# Mutations at the interface of an antibody Fv with ArdA

The target is the antirestriction protein ArdA from Gammaproteobacteria.

Target sequence: IHYEEYFLTDYESSIDGLSSYISEYSLLDELNELASRLAMLSPDEIDLYQAAIEIGSSTSSIHDLIHLADNLDSFQQLAGVNNEYDLGYYWIEESGCYDFAQLSHISHYFDYERYGRDVCLEQGGIFHSGGYVYHTGG

Starting Fv, with heavy (HC) and light (LC) chains each numbered sequentially: VH: EVQLVQSGAEVKKPGSSVKVSCKASGGIFRIYIYSWVRQAPGQGLEWMGAIFPFFGITNYAQKFQGRVTITADESTSTAYMELSSLRSEDTAVYYCARSGLNMPGVLYWGQGTLVTVSS VL: NFMLTQPHSVSESPGKTVTISCTRSSGSFKKLYLQWYQQRPGSAPTTVIYEANKRPSGVPDRFSGSIDSSSNSASLTISGLKTEDEADYYCQSYDSSSGELIFGGGTKLTVL

Predicted complex (target, then binder):
């Protein structure tokens, strides 16, 4: 009981949104397993874990949260991409995908913010303290 | 789920034109690049051109420059390829194809449209 | 434009490993610009490798790709060959000067 109470207090203060998945009916074994997995994450991995929870895919139970901690490599983080303009600029200019001869002549007129908005909607990603985070798919 | 559904097979006479459609679903239509690739019977894949609807930019293979026109209709999420001045060598299966967000190649393929050019 | 050269055909037994080469006539392969397509008889192509070594969802991990810069060649490797792998395989690169996609001539894989 003291361990369970200590865990909930410690991790609820450091991981936003976690308290919404914890209930009085959660099994002690599940909470202990979650605590074990979270204790193994680095500070950067905790930041990514928090972003993944905010995305909300497959996070409906404590069991799902345990699975998420083991599968953080299903998410991509783009450091330094902090808004829709940065995201549009990244995909058009930095990715290397759009090297049409015509693009090089008109790049000053590109609406990177609008493109980035559409990409963000398409990917379901979020802008978080460590940059842009999105699920890379299955 | 991404799908590219093409219009049906066509039989054309030499000197005429054909316009093949490709209806895309499973994503925001305008942010991807749509290519047209053809394959003559027993032959390999041949790129014809592409459109980037978000920017309204087209690029055509030099071989088809002047005969091919690629367009897109954002309201129906449909890409089109029109090939004019048809000749027997244009008999082929015509594929539409969609990129991913971070690649210049093809990630998804349509089912193909057979165009037969005969007198 | 450059050319991409593939062997016309390769064959190998079920359970074995095959490597299909793709050689670029000028300029270097860049990882972002290298894709591999599988086309079974009578079917549309499907993408099995993108960005040189990445697999789309649903493609088995026995499919892999690589670039050997010393020989200016790319390779598709299929391990644990199955009869369903019998197909034509095409490599594809991108010519940044013309904006064109360039396909290899294709390789017929026979699984005997």

All structures and changes in binding described here are predictions, not measurements.

## Trial 1: HC I31F

HC Ile31, in CDR-H1, lies against target Tyr115, Asp118 and Glu122, and its backbone hydrogen-bonds to Tyr115. With phenylalanine here, the Fv is a poorer predicted binder, and the starting design remains the parent, the best so far. No reliable pose emerges, perhaps because the ring is too bulky to fit against this helix.

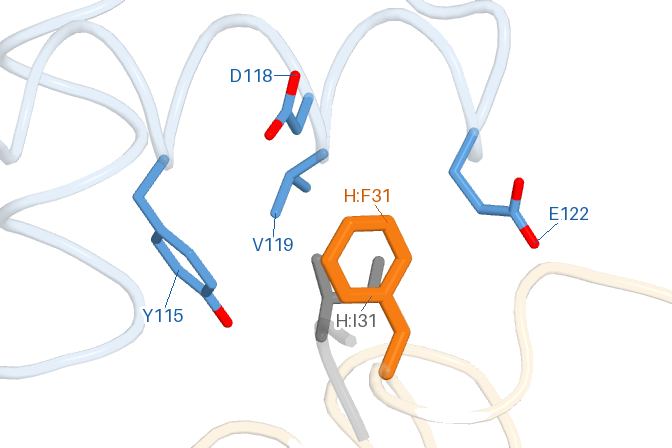
HC I31F beside target Tyr115, Asp118, Val119 and Glu122, with the old side chain gray, the new one orange and target residues blue. Each close-up shows one of several predicted models, with close polar atoms joined by dashes; a bond that most other predictions lack is treated as absent in the text.

## Trial 2: HC M103E

HC Met103, in CDR-H3, only grazes target Cys97. Glutamate brings a predicted gain, and the variant becomes the parent.

The new residue makes no stable target contact, so the benefit is probably indirect: a charged side chain may favor solvent and resettle the loop. HC Leu101 loses its backbone hydrogen bond to target Tyr98 but reaches Trp91. HC Asn102 leaves target Trp91 to meet Tyr134 and hydrogen-bond to Gln123.

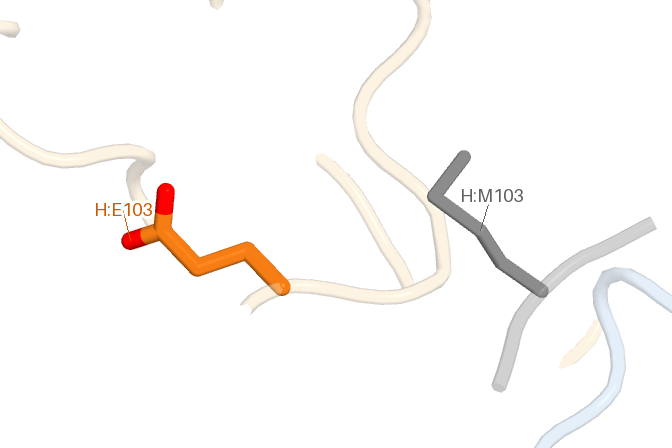
HC M103E, with the old binder superimposed on the new pose.

## Trial 3: HC I28V

HC Ile28, in CDR-H1, rests on target Asp118 and Glu122, with a backbone hydrogen bond to the latter. Shortening it to valine causes a large predicted loss, so the parent stays. Valine keeps these contacts and adds target Leu121, while HC Leu101 loses target Glu122. These small changes do not explain the size of the loss.

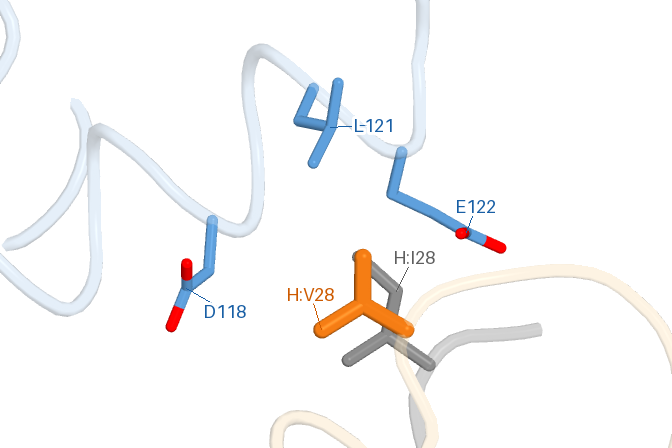
HC I28V with target Asp118, Leu121 and Glu122.

## Trial 4: HC I28V and HC P104F

The same valine is paired with phenylalanine in place of HC Pro104, a CDR-H3 residue touching target Trp91 and Cys97. The double mutant is expected to be a weaker binder and is set aside.

HC Val28 retains the isoleucine's contacts, HC Phe104 meets target Cys97 and Phe100, and HC Asn102 loses its bond to target Gln123. The loss is smaller than with valine alone, suggesting that the phenylalanine partly compensates.

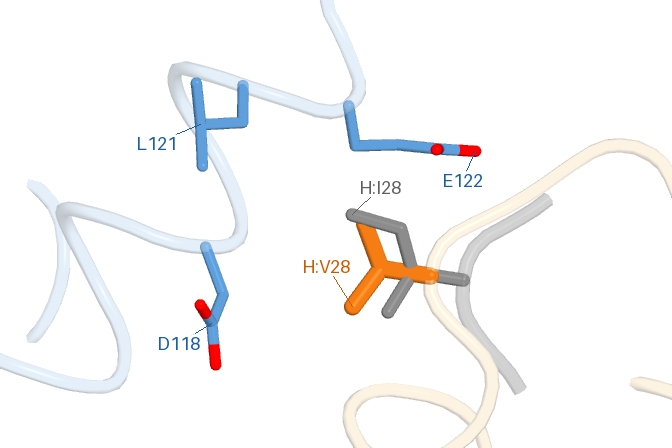
HC I28V in the double mutant, with target Asp118, Leu121 and Glu122.

## Trial 5: HC I57W and LC Y33N

HC Ile57, in CDR-H2, contacts target Phe100, Ser104 and Phe110. LC Tyr33, in CDR-L1, touches target Gly96 and hydrogen-bonds to Asp99. Enlarging the first and shrinking the second gives a predicted loss, and neither mutation is kept.

The pose shifts, leaving the tryptophan on target Leu103 and the asparagine scarcely reaching Gly96 and Cys97. Both positions give up contacts, so either could be responsible.

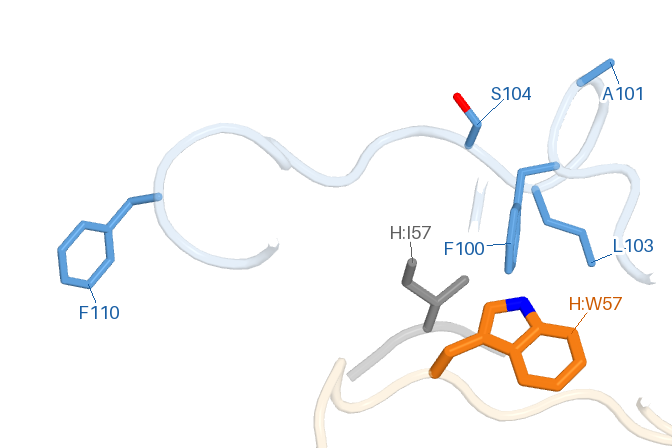
HC I57W with target Phe100, Ala101, Leu103, Ser104 and Phe110.

## Trial 6: HC G100F

HC Gly100, in CDR-H3, makes a backbone hydrogen bond to target Tyr98. Phenylalanine leaves predicted binding essentially unchanged, and the parent is retained. In a shifted pose, the ring settles on target Trp91 and Val119, while HC Leu101 moves from target Val119, Glu122 and Gln123 to Cys97 and Tyr98. One set of contacts seems simply to replace another.

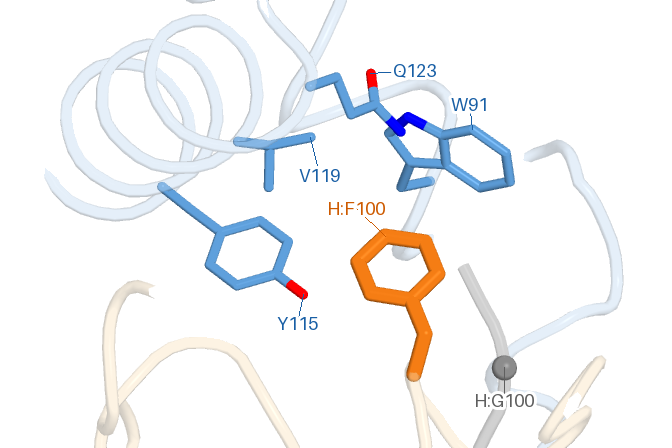
HC G100F with target Trp91, Tyr115, Val119 and Gln123.

## Trial 7: HC G27N

HC Gly27, in CDR-H1, has only marginal contact with target Glu122. The asparagine variant is a poorer predicted binder and is dropped. Its contact remains marginal, but the pose moves: HC Leu101 loses target Trp91 and Glu122, and HC Asn102 its bond to target Gln123. Glycine may allow a loop shape that seats the rest of the interface.

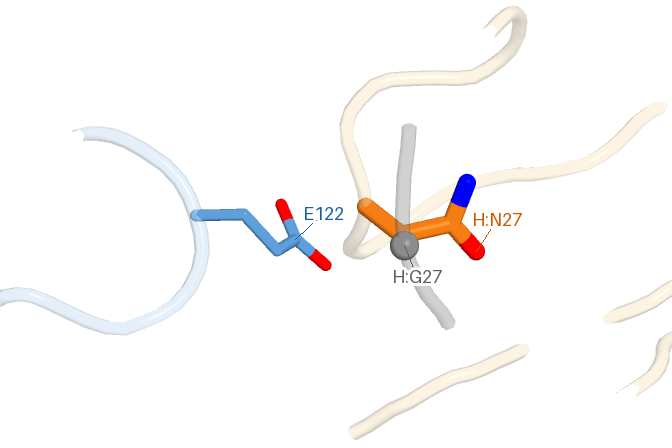
HC G27N with target Glu122.

## Trial 8: HC I31E and HC P104F

In the parent, HC Ile31 fits against target Tyr115, Asp118, Val119 and Glu122, and HC Pro104 against target Trp91 and Cys97. The pair of mutations produces a large predicted loss and is discarded. The Fv cannot be placed with confidence. Repulsion between the new glutamate and target Asp118 and Glu122 is plausible, although this trial does not isolate it.

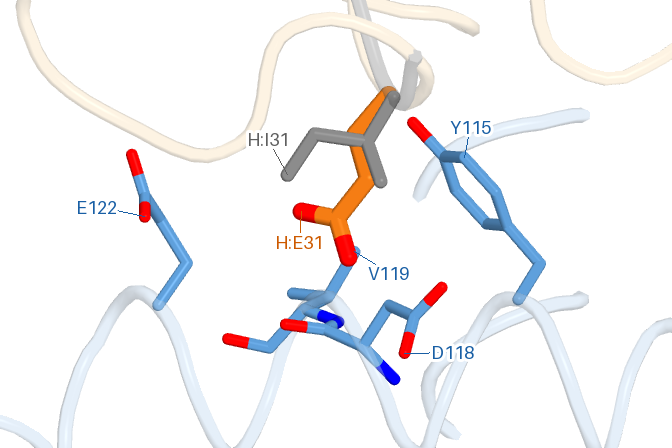
HC I31E, with the variant laid onto the parent's pose beside target Tyr115, Asp118, Val119 and Glu122.

## Trial 9: HC F52K and LC G99Y

HC Phe52, in CDR-H2, sits among target Ile92, Tyr98, Phe100, Ala101 and Tyr115, while LC Gly99, in CDR-L3, just brushes target Leu103. With lysine and tyrosine in their places, the Fv is expected to be a stronger binder, and both mutations pass into the parent.

The lysine keeps contact with target Tyr98 and hydrogen-bonds to Gln102, which also meets the new tyrosine and bonds to HC Asn59. HC Phe55 leaves target Tyr115 and gains Tyr98 and Leu103. The network around Gln102 may outweigh the lost aromatic packing, but neither mutation can be credited alone.

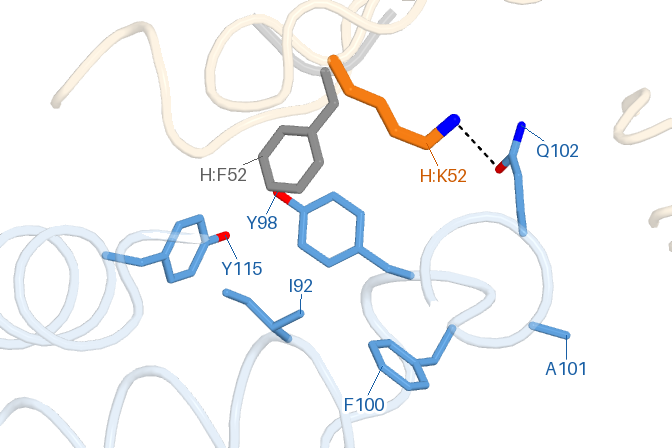
HC F52K with target Ile92, Tyr98, Phe100, Ala101, Gln102 and Tyr115.

## Trial 10: LC Y33Q

LC Tyr33 now only skims target Asp99. Glutamine makes the Fv a much poorer predicted binder, and the parent stands.

The glutamine hardly reaches target Gly96, and hydrogen bonds disappear elsewhere: HC Ile31 to target Tyr98, HC Lys52 to target Gln102, and HC Asn102 to target Gln123. The tyrosine ring may brace neighboring loops even when it has little target contact itself.

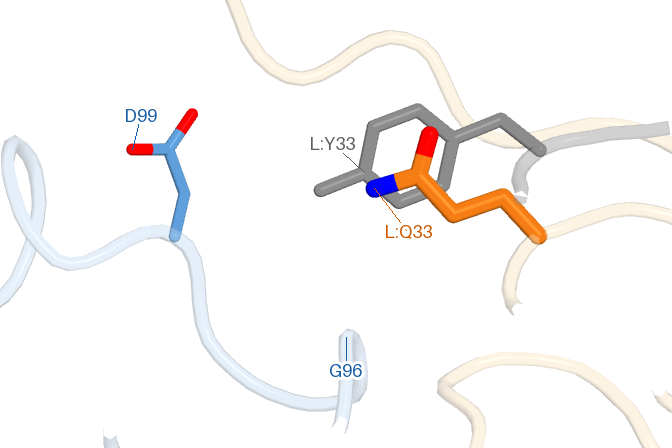
LC Y33Q with target Gly96 and Asp99.

## Trial 11: HC I28L and LC Y33R

HC Ile28 touches target Asp118 and bonds through its backbone to Glu122, while LC Tyr33 lies at the edge of target Asp99. Leucine and arginine together bring a predicted loss and are not carried forward.

Leucine preserves the isoleucine's contacts. Arginine hydrogen-bonds to the backbone of target Gly96 and Tyr98, while LC Leu32 loses its contact with that glycine. The new bonds apparently fail to offset a poorer fit at one or both sites.

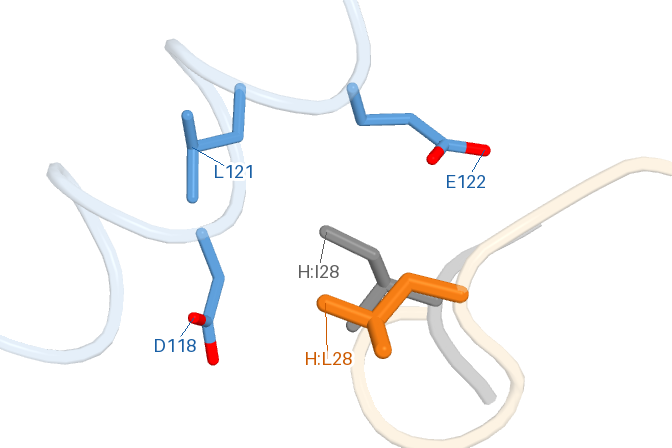
HC I28L with target Asp118, Leu121 and Glu122.

## Trial 12: HC I33V

HC Ile33, in CDR-H1, leans on target Tyr98. The valine variant is expected to be a much weaker binder and is rejected. Valine scarcely reaches the ring, HC Leu101 loses target Glu122, and HC Asn102 loses its bond to target Gln123. Isoleucine's extra carbon probably completes packing that also steadies CDR-H3.

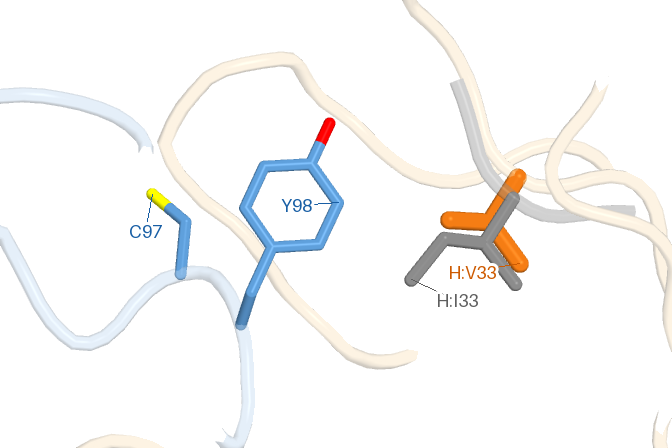
HC I33V with target Cys97 and Tyr98.

## Trial 13: HC I31H and HC L101F

HC Ile31 contacts target Tyr115, Asp118, Val119 and Glu122, with backbone hydrogen bonds to Tyr98 and Tyr115. HC Leu101 covers target Trp91, Val119, Glu122 and Gln123. Putting rings at both positions leads to a large predicted loss, and the parent is unchanged. There is no dependable pose to inspect. Crowding against the helix would agree with HC I31F, but the two mutations' effects cannot be separated.

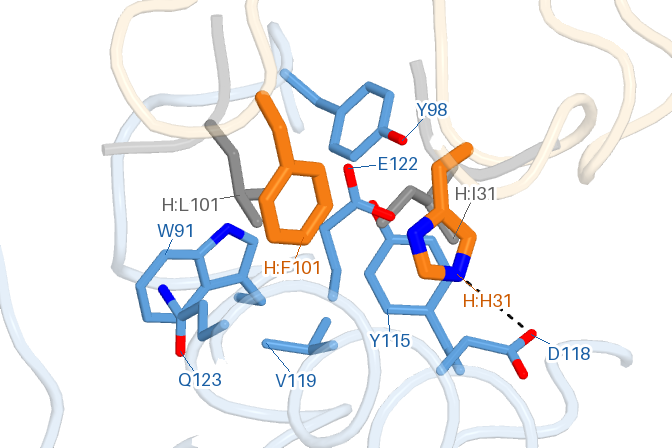
HC I31H and HC L101F with target Trp91, Tyr98, Tyr115, Asp118, Val119, Glu122 and Gln123.

## Trial 14: HC I33F

HC Ile33, still against target Tyr98, now becomes phenylalanine. The result is a poorer predicted binder, so isoleucine stays. The ring lies on target Phe100 and Ala101 instead, and HC Trp47 and Ala50 also reach target Phe100. However, HC Lys52 loses target Tyr98 and Gln102, and HC Ile31 its bond to target Tyr98. Taken with valine, this suggests a site with a narrow tolerance for size.

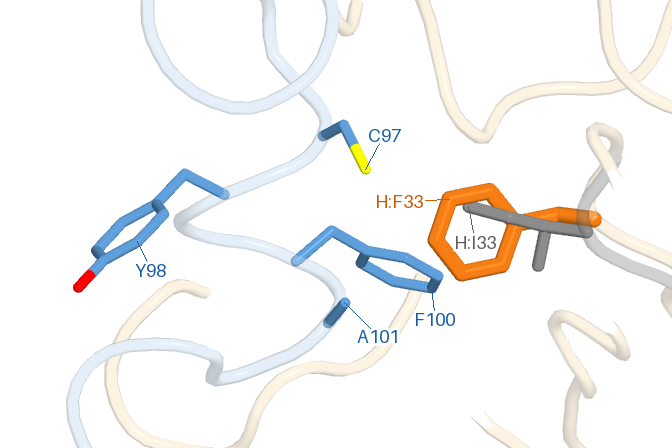
HC I33F with target Cys97, Tyr98, Phe100 and Ala101.

## Trial 15: HC P104F

HC Pro104 touches only target Cys97 in the current parent. Phenylalanine, introduced on its own, yields a predicted gain and is kept.

The new residue spans target Cys97, Tyr98 and Asp99. HC Asn102 gains target Cys97, HC Ile57 target Gln102, and HC Ile28 target Leu121, although HC Ile31 loses its backbone hydrogen bonds. Broader coverage of the target loop likely accounts for the gain. In trials 4 and 8, the accompanying mutations may have masked this benefit, though the parent also differed.

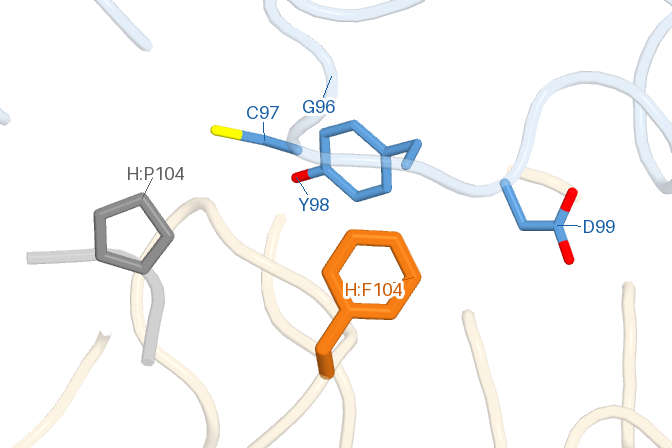
HC P104F with target Gly96, Cys97, Tyr98 and Asp99, the old binder superimposed on the new pose.

## The resulting design

The best design carries HC F52K, HC M103E, HC P104F and LC G99Y, and is expected to be a much stronger binder than the starting Fv.

Its sequence: VH: EVQLVQSGAEVKKPGSSVKVSCKASGGIFRIYIYSWVRQAPGQGLEWMGAIKPFFGITNYAQKFQGRVTITADESTSTAYMELSSLRSEDTAVYYCARSGLNEFGVLYWGQGTLVTVSS VL: NFMLTQPHSVSESPGKTVTISCTRSSGSFKKLYLQWYQQRPGSAPTTVIYEANKRPSGVPDRFSGSIDSSSNSASLTISGLKTEDEADYYCQSYDSSSYELIFGGGTKLTVL

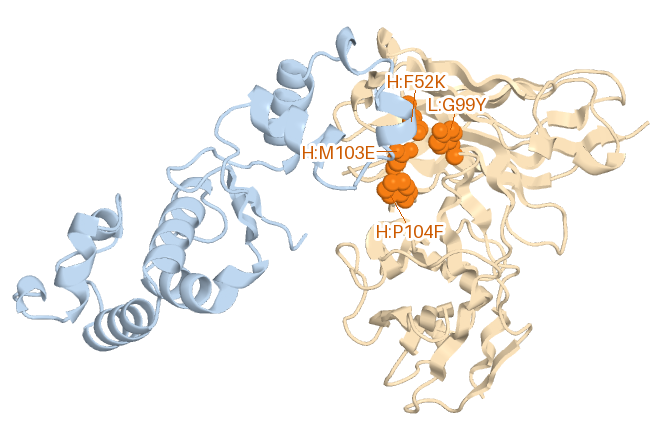
The whole final complex, with ArdA pale blue, the Fv pale orange and side chains that differ from the start as orange spheres.

## What ArdA asks of a binder

Along the target helix from Arg114 to Gln123, the predictions favor aliphatic side chains: isoleucine at HC 28 and 31, with HC Leu101 alongside. Polar contacts complete this patch, as HC Arg30 forms a salt bridge with target Asp118 and HC Tyr32 hydrogen-bonds to target Glu122, though neither is tested by mutation.

At the target loop from Gly96 to Asp99, they favor isoleucine at HC 33, phenylalanine at HC 104 and a supporting tyrosine at LC 33. Glutamate is preferred to methionine at HC 103, and in the final model it bonds to this loop's backbone. Around target Gln102, HC Lys52 and LC Tyr99 are favored as a pair, while the unchanged HC Phe54 and Phe55 cover the hydrophobic surface around target Phe110.

The predictions argue against trimming HC Ile28, resizing HC Ile33, placing a ring or an acid at HC 31, and replacing HC Gly27 or LC Tyr33. New contacts alone do not ensure a predicted gain, and each must be weighed against what it displaces elsewhere in the interface.